# Reading side-chain changes in a minibinder against a kinesin light chain

The target is a kinesin light chain, or possibly one domain of it, from Agaricus bisporus var. burnettii. The site is a helical face together with the acidic tail that follows it, and the binder is a 92-residue miniprotein.

Target sequence: MTSPAEGPPLRLLALDGGGIRGLSELLVLKEVMHQLMGVLSGLALVYSEQGQWKEAEALQMMVMEKRKRLLGDDHPHTLTSMGNLALTYWNLGQREEAEELEVMMEKRQQLSDDDYDC

Starting binder: EKVRIKISIRSKEDIEGIAFFIPTKKKITIKGKKNEIKEISFDVPKSYLEPGVFVKIKFKNGDRAFLKIDKDGLPKAYLKDLIEVSVTLIDQ

Predicted complex (target, then binder):
Amino acid sequence: MTSPAEGPPLRLLALDGGGIRGLSELLVLKEVMHQLMGVLSGLALVYSEQGQWKEAEALQMMVMEKRKRLLGDDHPHTLTSMGNLALTYWNLGQREEAEELEVMMEKRQQLSDDDYDC
Amino acid sequence: EKVRIKISIRSKEDIEGIAFFIPTKKKITIKGKKNEIKEISFDVPKSYLEPGVFVKIKFKNGDRAFLKIDKDGLPKAYLKDLIEVSVTLIDQ
């Protein structure tokens, strides 16, 4: 049984009691996080173009994890992050880590196969 | 709106398969003989070049290559001396 109903919990009061306003703030925060992930992804690409693979890896791991949580595993931006990180792992000689990401990408691609016939 | 991606590959090993990771398209498996120049072309929406198109090449000897194609038209890749790759982007 979930906790019994009581008067307004302190948790609800911390949300300002305004559901519509709270939702608007959450959507703005989500958009800010999305834009930030785009900026960090771009910085990681600059590092990779300079051959700074360890620096690229650190940013790309964080971006991929955040995108998984914000957008889901199947989102194109999440898939792009998987590919970018896989490429970084290849350049670092970390074959097993790269293969894990490639398998995840293949699995997501195969989920789209049902409506394709060439 | 669309761009044609032309890929020319010459490989030191027989190619077992080439897979393309395109957000809305299925994997296409293509085989090739060593030292043969393999040309592959396909059309994607131009917007796909912003995140990039990833390509995995599997060789019969168990080795692999993994590369990215973006709006620069230059592959960003781990090639491991197994292949020579050139990419041409053609606006449609």

All structures and outcomes here are model predictions, so experiments could tell a different story. Each trial modifies the best design so far, the incumbent, and is compared with it. Substitutions are always in the binder.

## Trial 1: P51→N and F54→K

This pair gives a large predicted loss. In the starting binder, P51 rests on target T80, while strand residue F54 covers target G83, N84 and M105. The variant has no reliable pose. Lysine probably suits that uncharged patch poorly, though the proline's removal may also matter.

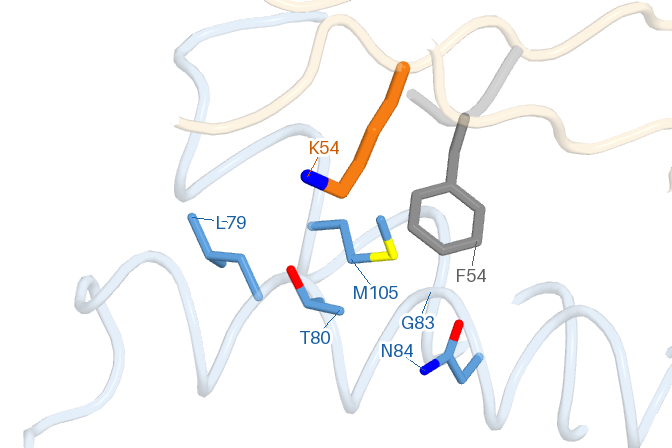
F54→K near target L79, T80, G83, N84 and M105, with the old side chain gray, the new one orange and target residues blue. Throughout, dashed lines are the polar contacts of just the one model drawn; the description keeps to bonds found in a majority of the models.

## Trial 2: F66→Y and Y78→T

Predicted binding falls sharply. Binder F66 lies against target G83, A86, L87, W90, E102 and M105, and binder Y78 also meets W90. No dependable pose emerges. Tyrosine may push a hydroxyl into a mostly nonpolar patch, while threonine offers W90 less hydrophobic surface.

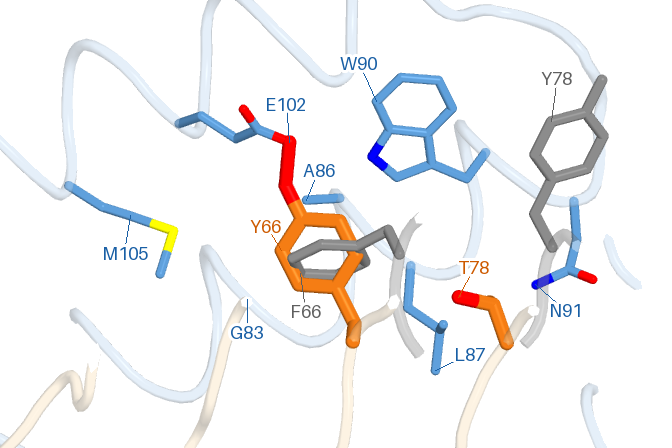
F66→Y and Y78→T with target G83, A86, L87, W90, N91, E102 and M105.

## Trial 3: F21→H and P23→K

The result is a large predicted loss. Binder F21 leans on target M105 and E106, whereas loop residue P23 has no lasting contact. The variant cannot be placed confidently. Histidine may be too polar a partner for the methionine, or losing proline may loosen the loop.

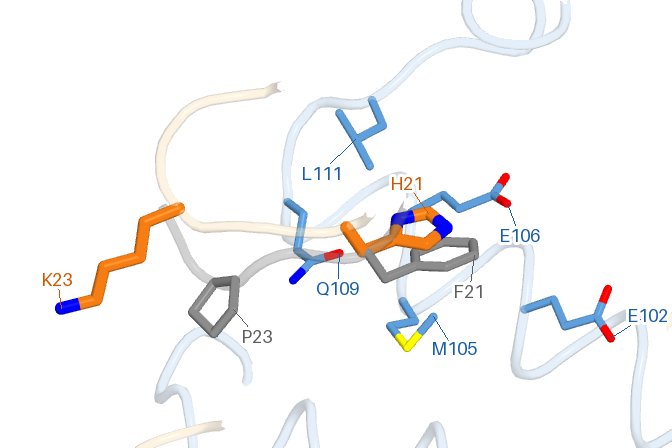
F21→H and P23→K beside target E102, M105, E106, Q109 and L111.

## Trial 4: K25→F and R64→N

Again the predicted loss is large. Binder K25 hydrogen-bonds to target Q109 through backbone. Binder R64 lies against target W90 and forms salt bridges with E99 and E102. The new pose is uncertain, but asparagine has neither the reach nor the charge for those bridges.

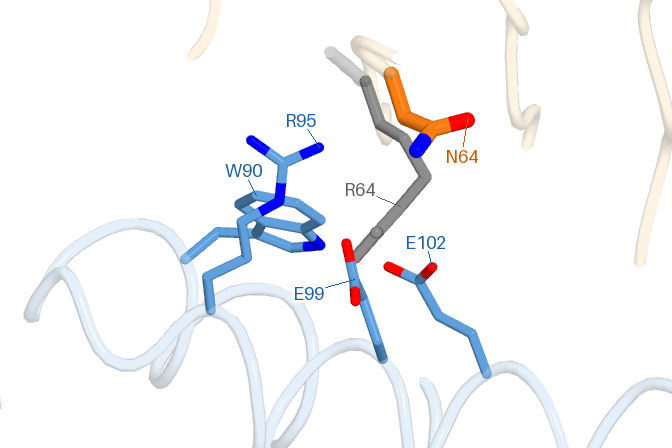
R64→N with target W90, R95, E99 and E102.

## Trial 5: K25→G and K26→G

Predicted binding is essentially unchanged, and the incumbent stays. The pose shifts: position 25 now only grazes target Q109 and S112, while position 26 trades its contact with target D113 for a backbone hydrogen bond to Q109. Both lysine side chains seem dispensable here, perhaps because backbone bonding needs neither.

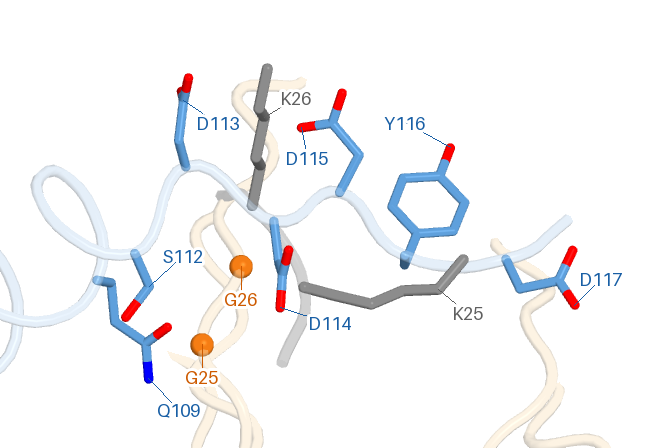
K25→G and K26→G alongside target Q109 and S112 through D117.

## Trial 6: R64→F and F66→Y

A steep predicted loss follows, with no trustworthy pose. Phenylalanine cannot reproduce binder R64's salt bridges to target E99 and E102, and tyrosine adds polarity where F66 meets target A86 and L87. Both F66→Y variants fare badly, but each has a second substitution, so the hydroxyl remains only a suspect.

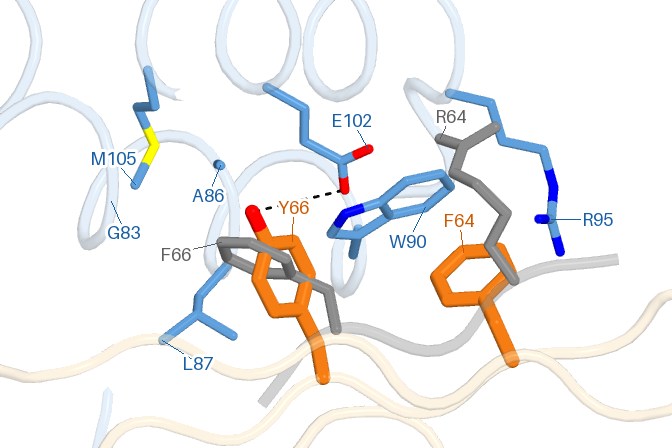
R64→F and F66→Y among target G83, A86, L87, W90, R95, E102 and M105.

## Trial 7: Y78→V and L79→P

This pair brings a predicted gain and becomes the incumbent. Valine keeps tyrosine's contact with target W90, and proline joins it, whereas binder L79 had no consistent partner. Elsewhere, binder K25 reaches target Y116, binder F54 adds target T80, and binder D72 no longer sits near the like-charged target E49.

Two compact nonpolar residues plausibly fit the tryptophan well, and proline may stiffen the loop. Their contributions cannot be separated.

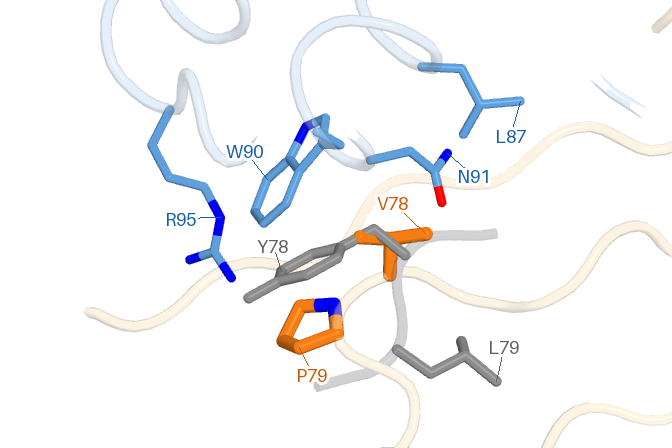
Y78→V and L79→P with target L87, W90, N91 and R95.

## Trial 8: P23→D and T29→S

The outcome is a predicted gain, so both substitutions carry forward. Neither old residue held a steady contact. Now binder D23 rests on target P76 and makes a backbone hydrogen bond to Q109, while binder S29 just brushes target Y116 and C118.

Binder T24 gains contact with target P76 and a main-chain bond to Q110, and binder K26 bonds to the backbone of target E106. Binder I22 gives up its bond to target Q109, and K25 its contact with Y116. Replacing proline may let the loop settle against the target, though that effect is not isolated.

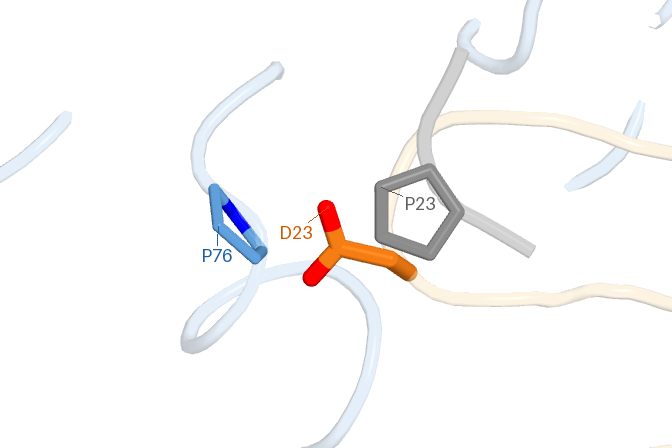
P23→D next to target P76.

## Trial 9: I28→Y and V78→F

These substitutions produce a large predicted loss and no reliable pose. Binder I28 only skims target L111 and Y116, while V78 sits on target W90. Added bulk could crowd either spot, but the starting design accommodates tyrosine at 78, so the cause is unclear.

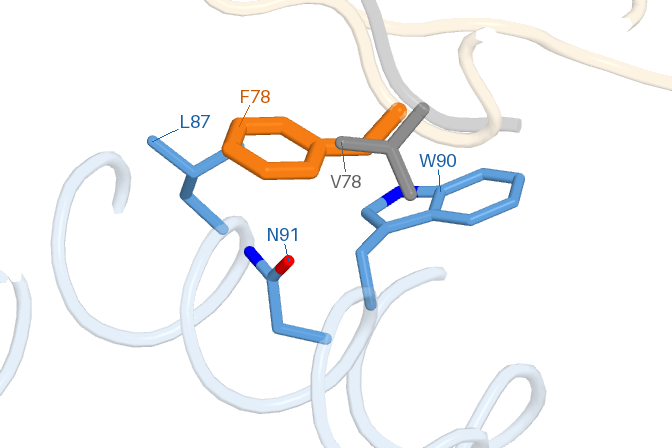
V78→F with target L87, W90 and N91, the variant laid onto the earlier design's pose.

## Trial 10: T24→K and K27→L

Here there is a predicted loss. Binder T24 nestles against target P76 and L79 and bonds to Q110, but lysine merely grazes Q109. Binder K27 hydrogen-bonds to target S112, lies on Y116 and pairs with D114, and leucine keeps none of this. Neighboring binder D23 and K26 also lose contacts, suggesting a looser hold on the tail.

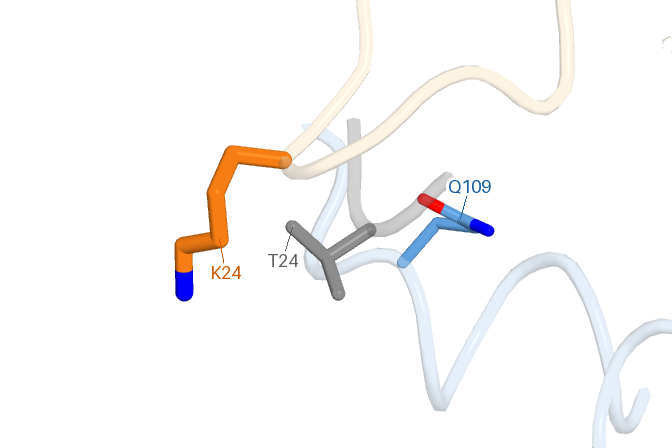
T24→K near target Q109, with the old binder laid onto the new pose.

## Trial 11: K27→E and P51→D

Predicted binding drops heavily. Binder E27 loses the lysine's contacts, plausibly repelled by target D114 and its acidic neighbors. Binder D51 stays on target T80 and gains a salt bridge to target R67. However, the pose shifts and binder T24 and K26 lose their main-chain bonds to target Q110, so the new bridge evidently does not compensate.

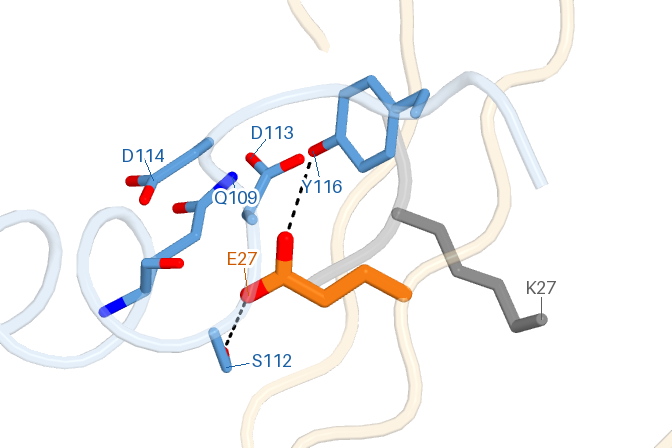
K27→E with target Q109, S112, D113, D114 and Y116.

## Trial 12: S41→R and F66→L

The predicted loss is large. Of binder F66's broad footprint, leucine retains only target L87, while arginine loses S41's faint touch on target D117. The binder shifts and finds other contacts, but its D23 loses the bond to target Q109 and its T24 leaves P76. Hydrophobicity alone seems insufficient at 66, where a flat ring covers more surface.

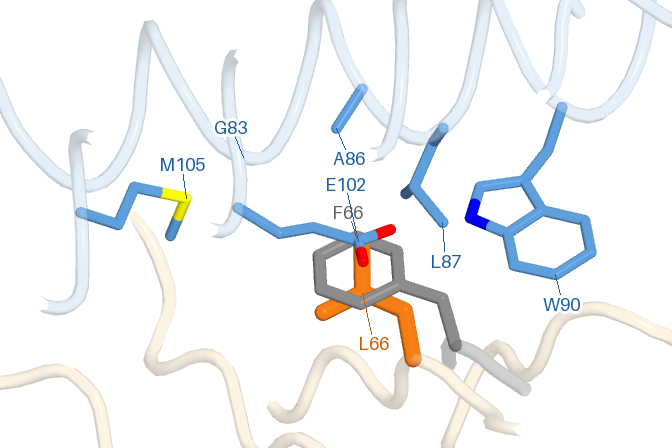
F66→L against target G83, A86, L87, W90, E102 and M105.

## Trial 13: T24→N and I40→F

This combination registers a large predicted loss. Binder N24 keeps the main-chain bond to target Q110 but no longer packs against P76 and L79, perhaps for lack of threonine's methyl group. At binder position 40, isoleucine's contact with target Y116 gives way to a glancing one with C118. Either change could be responsible.

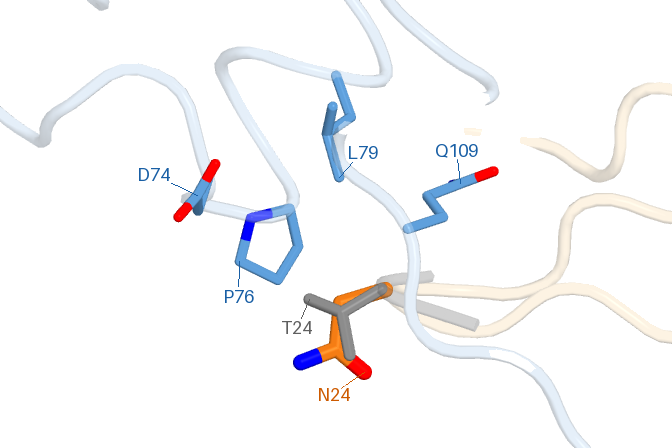
T24→N with target D74, P76, L79 and Q109.

## Trial 14: R64→Y and P79→K

A large predicted loss results. Binder Y64 still contacts target W90, E99 and E102, even hydrogen-bonding to W90 and E102, but arginine's salt bridges disappear. Binder K79 gives up proline's contact with W90 and lands near positively charged target R95. The pose shifts, and both substitutions appear to worsen the charge match.

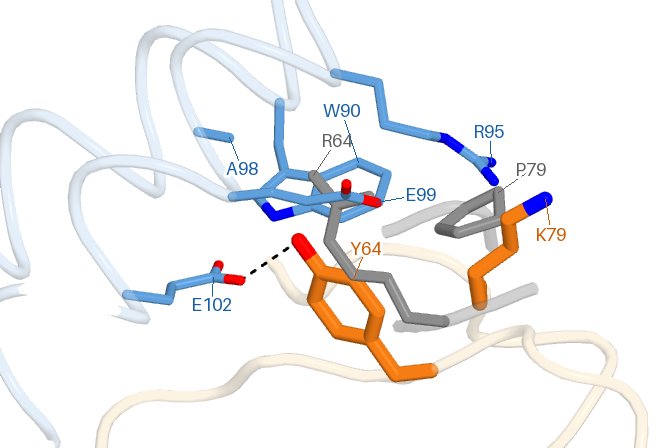
R64→Y and P79→K with target W90, R95, A98, E99 and E102.

## Trial 15: F21→D and V78→K

Predicted binding suffers badly, and no pose is convincing. Binder F21 covers target M105, E106 and Q109, and V78 meets target W90. Both nonpolar contacts are swapped for charges, and aspartate would probably also be repelled by E106.

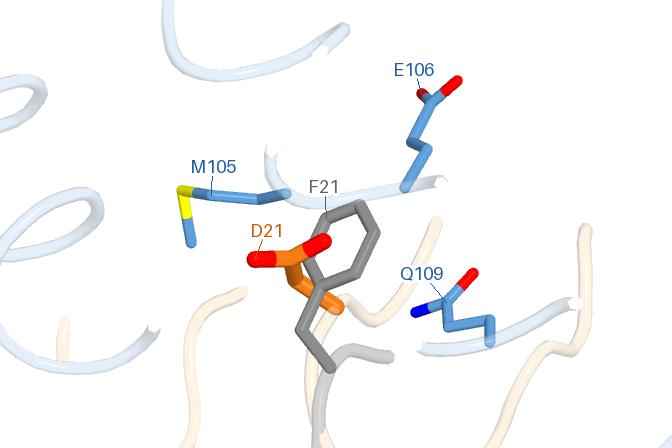
F21→D beside target M105, E106 and Q109.

## Trial 16: S41→G and F54→I

The pair incurs a large predicted loss. Binder I54 keeps target T80 and G83 but misses N84 and M105, which phenylalanine reaches. Binder G41 turns a faint contact with target D117 into a main-chain bond. The pose shifts, adding backbone bonds to target Q109 but costing binder T24 and K26 contacts. Isoleucine may be too short to span the patch.

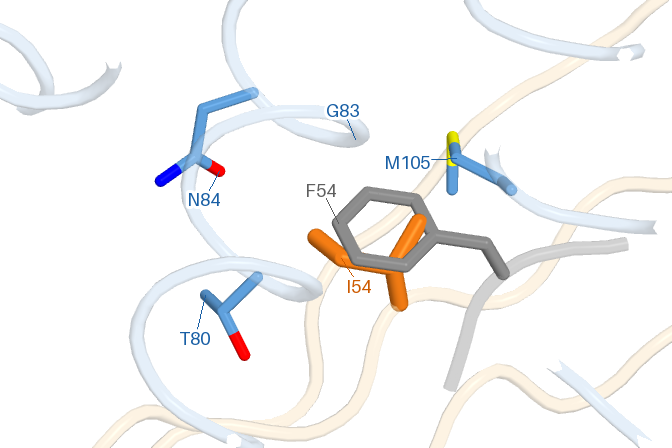
F54→I with target T80, G83, N84 and M105.

## Trial 17: I28→T and K56→A

This gives a large predicted loss. Alanine removes binder K56's salt bridges to target E102 and E106, and nearby binder R64 loses its bridge to target E99. Position 28 only exchanges slight contacts with target L111 and Y116 for one with D115, so the lysine's removal is the likelier cause.

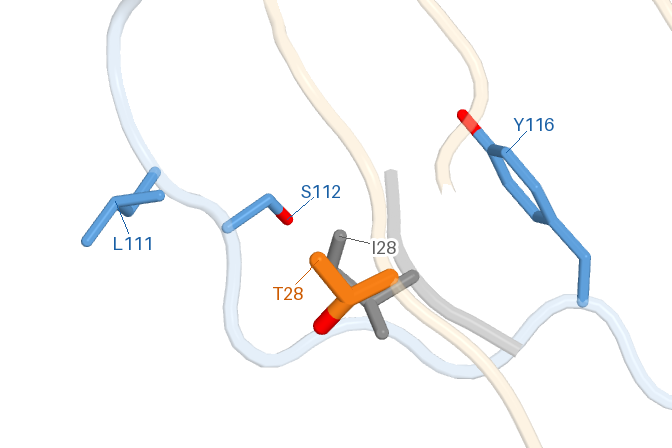
I28→T near target L111, S112 and Y116.

## What this target wants from a binder

The best design comes from trial 8 and carries P23→D, T29→S, Y78→V and L79→P. It shows a large predicted gain over the start, with a confidently modelled interface.

Final binder: EKVRIKISIRSKEDIEGIAFFIDTKKKISIKGKKNEIKEISFDVPKSYLEPGVFVKIKFKNGDRAFLKIDKDGLPKAVPKDLIEVSVTLIDQ

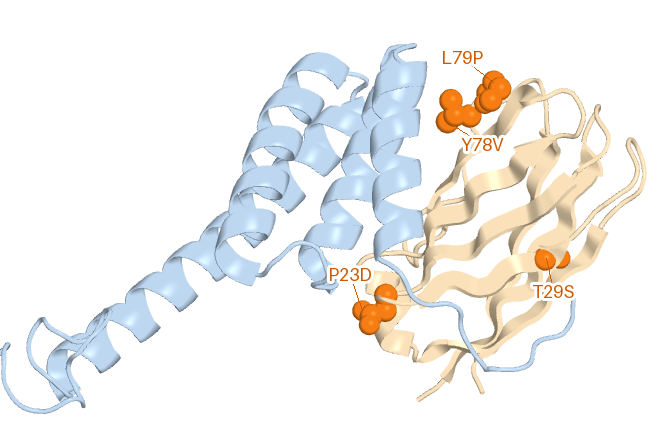
The final complex, with the target pale blue, the binder pale orange and side chains that differ from the start as orange spheres.

Because every trial changes two residues, individual preferences are inferences. The predictions favor phenylalanines at binder positions 21, 54 and 66, spread over the helical face around target G83, L87 and M105, with compact nonpolar residues at binder 78 and 79 against target W90.

They also favor long, positive side chains: binder K56 and R64 opposite target E99, E102 and E106, and binder K27 opposite D114. Binder D23, T24 and K26 hold target Q109 and Q110 largely through backbone bonds, while T24 packs on target P76 and L79, and binder I40 and F42 meet target Y116.

The predictions disfavor smaller or more polar replacements for the three phenylalanines, removal of those salt bridges, and like charges facing the acidic tail or target R95. A new contact is not expected to help much if the binder gives up established ones to make it.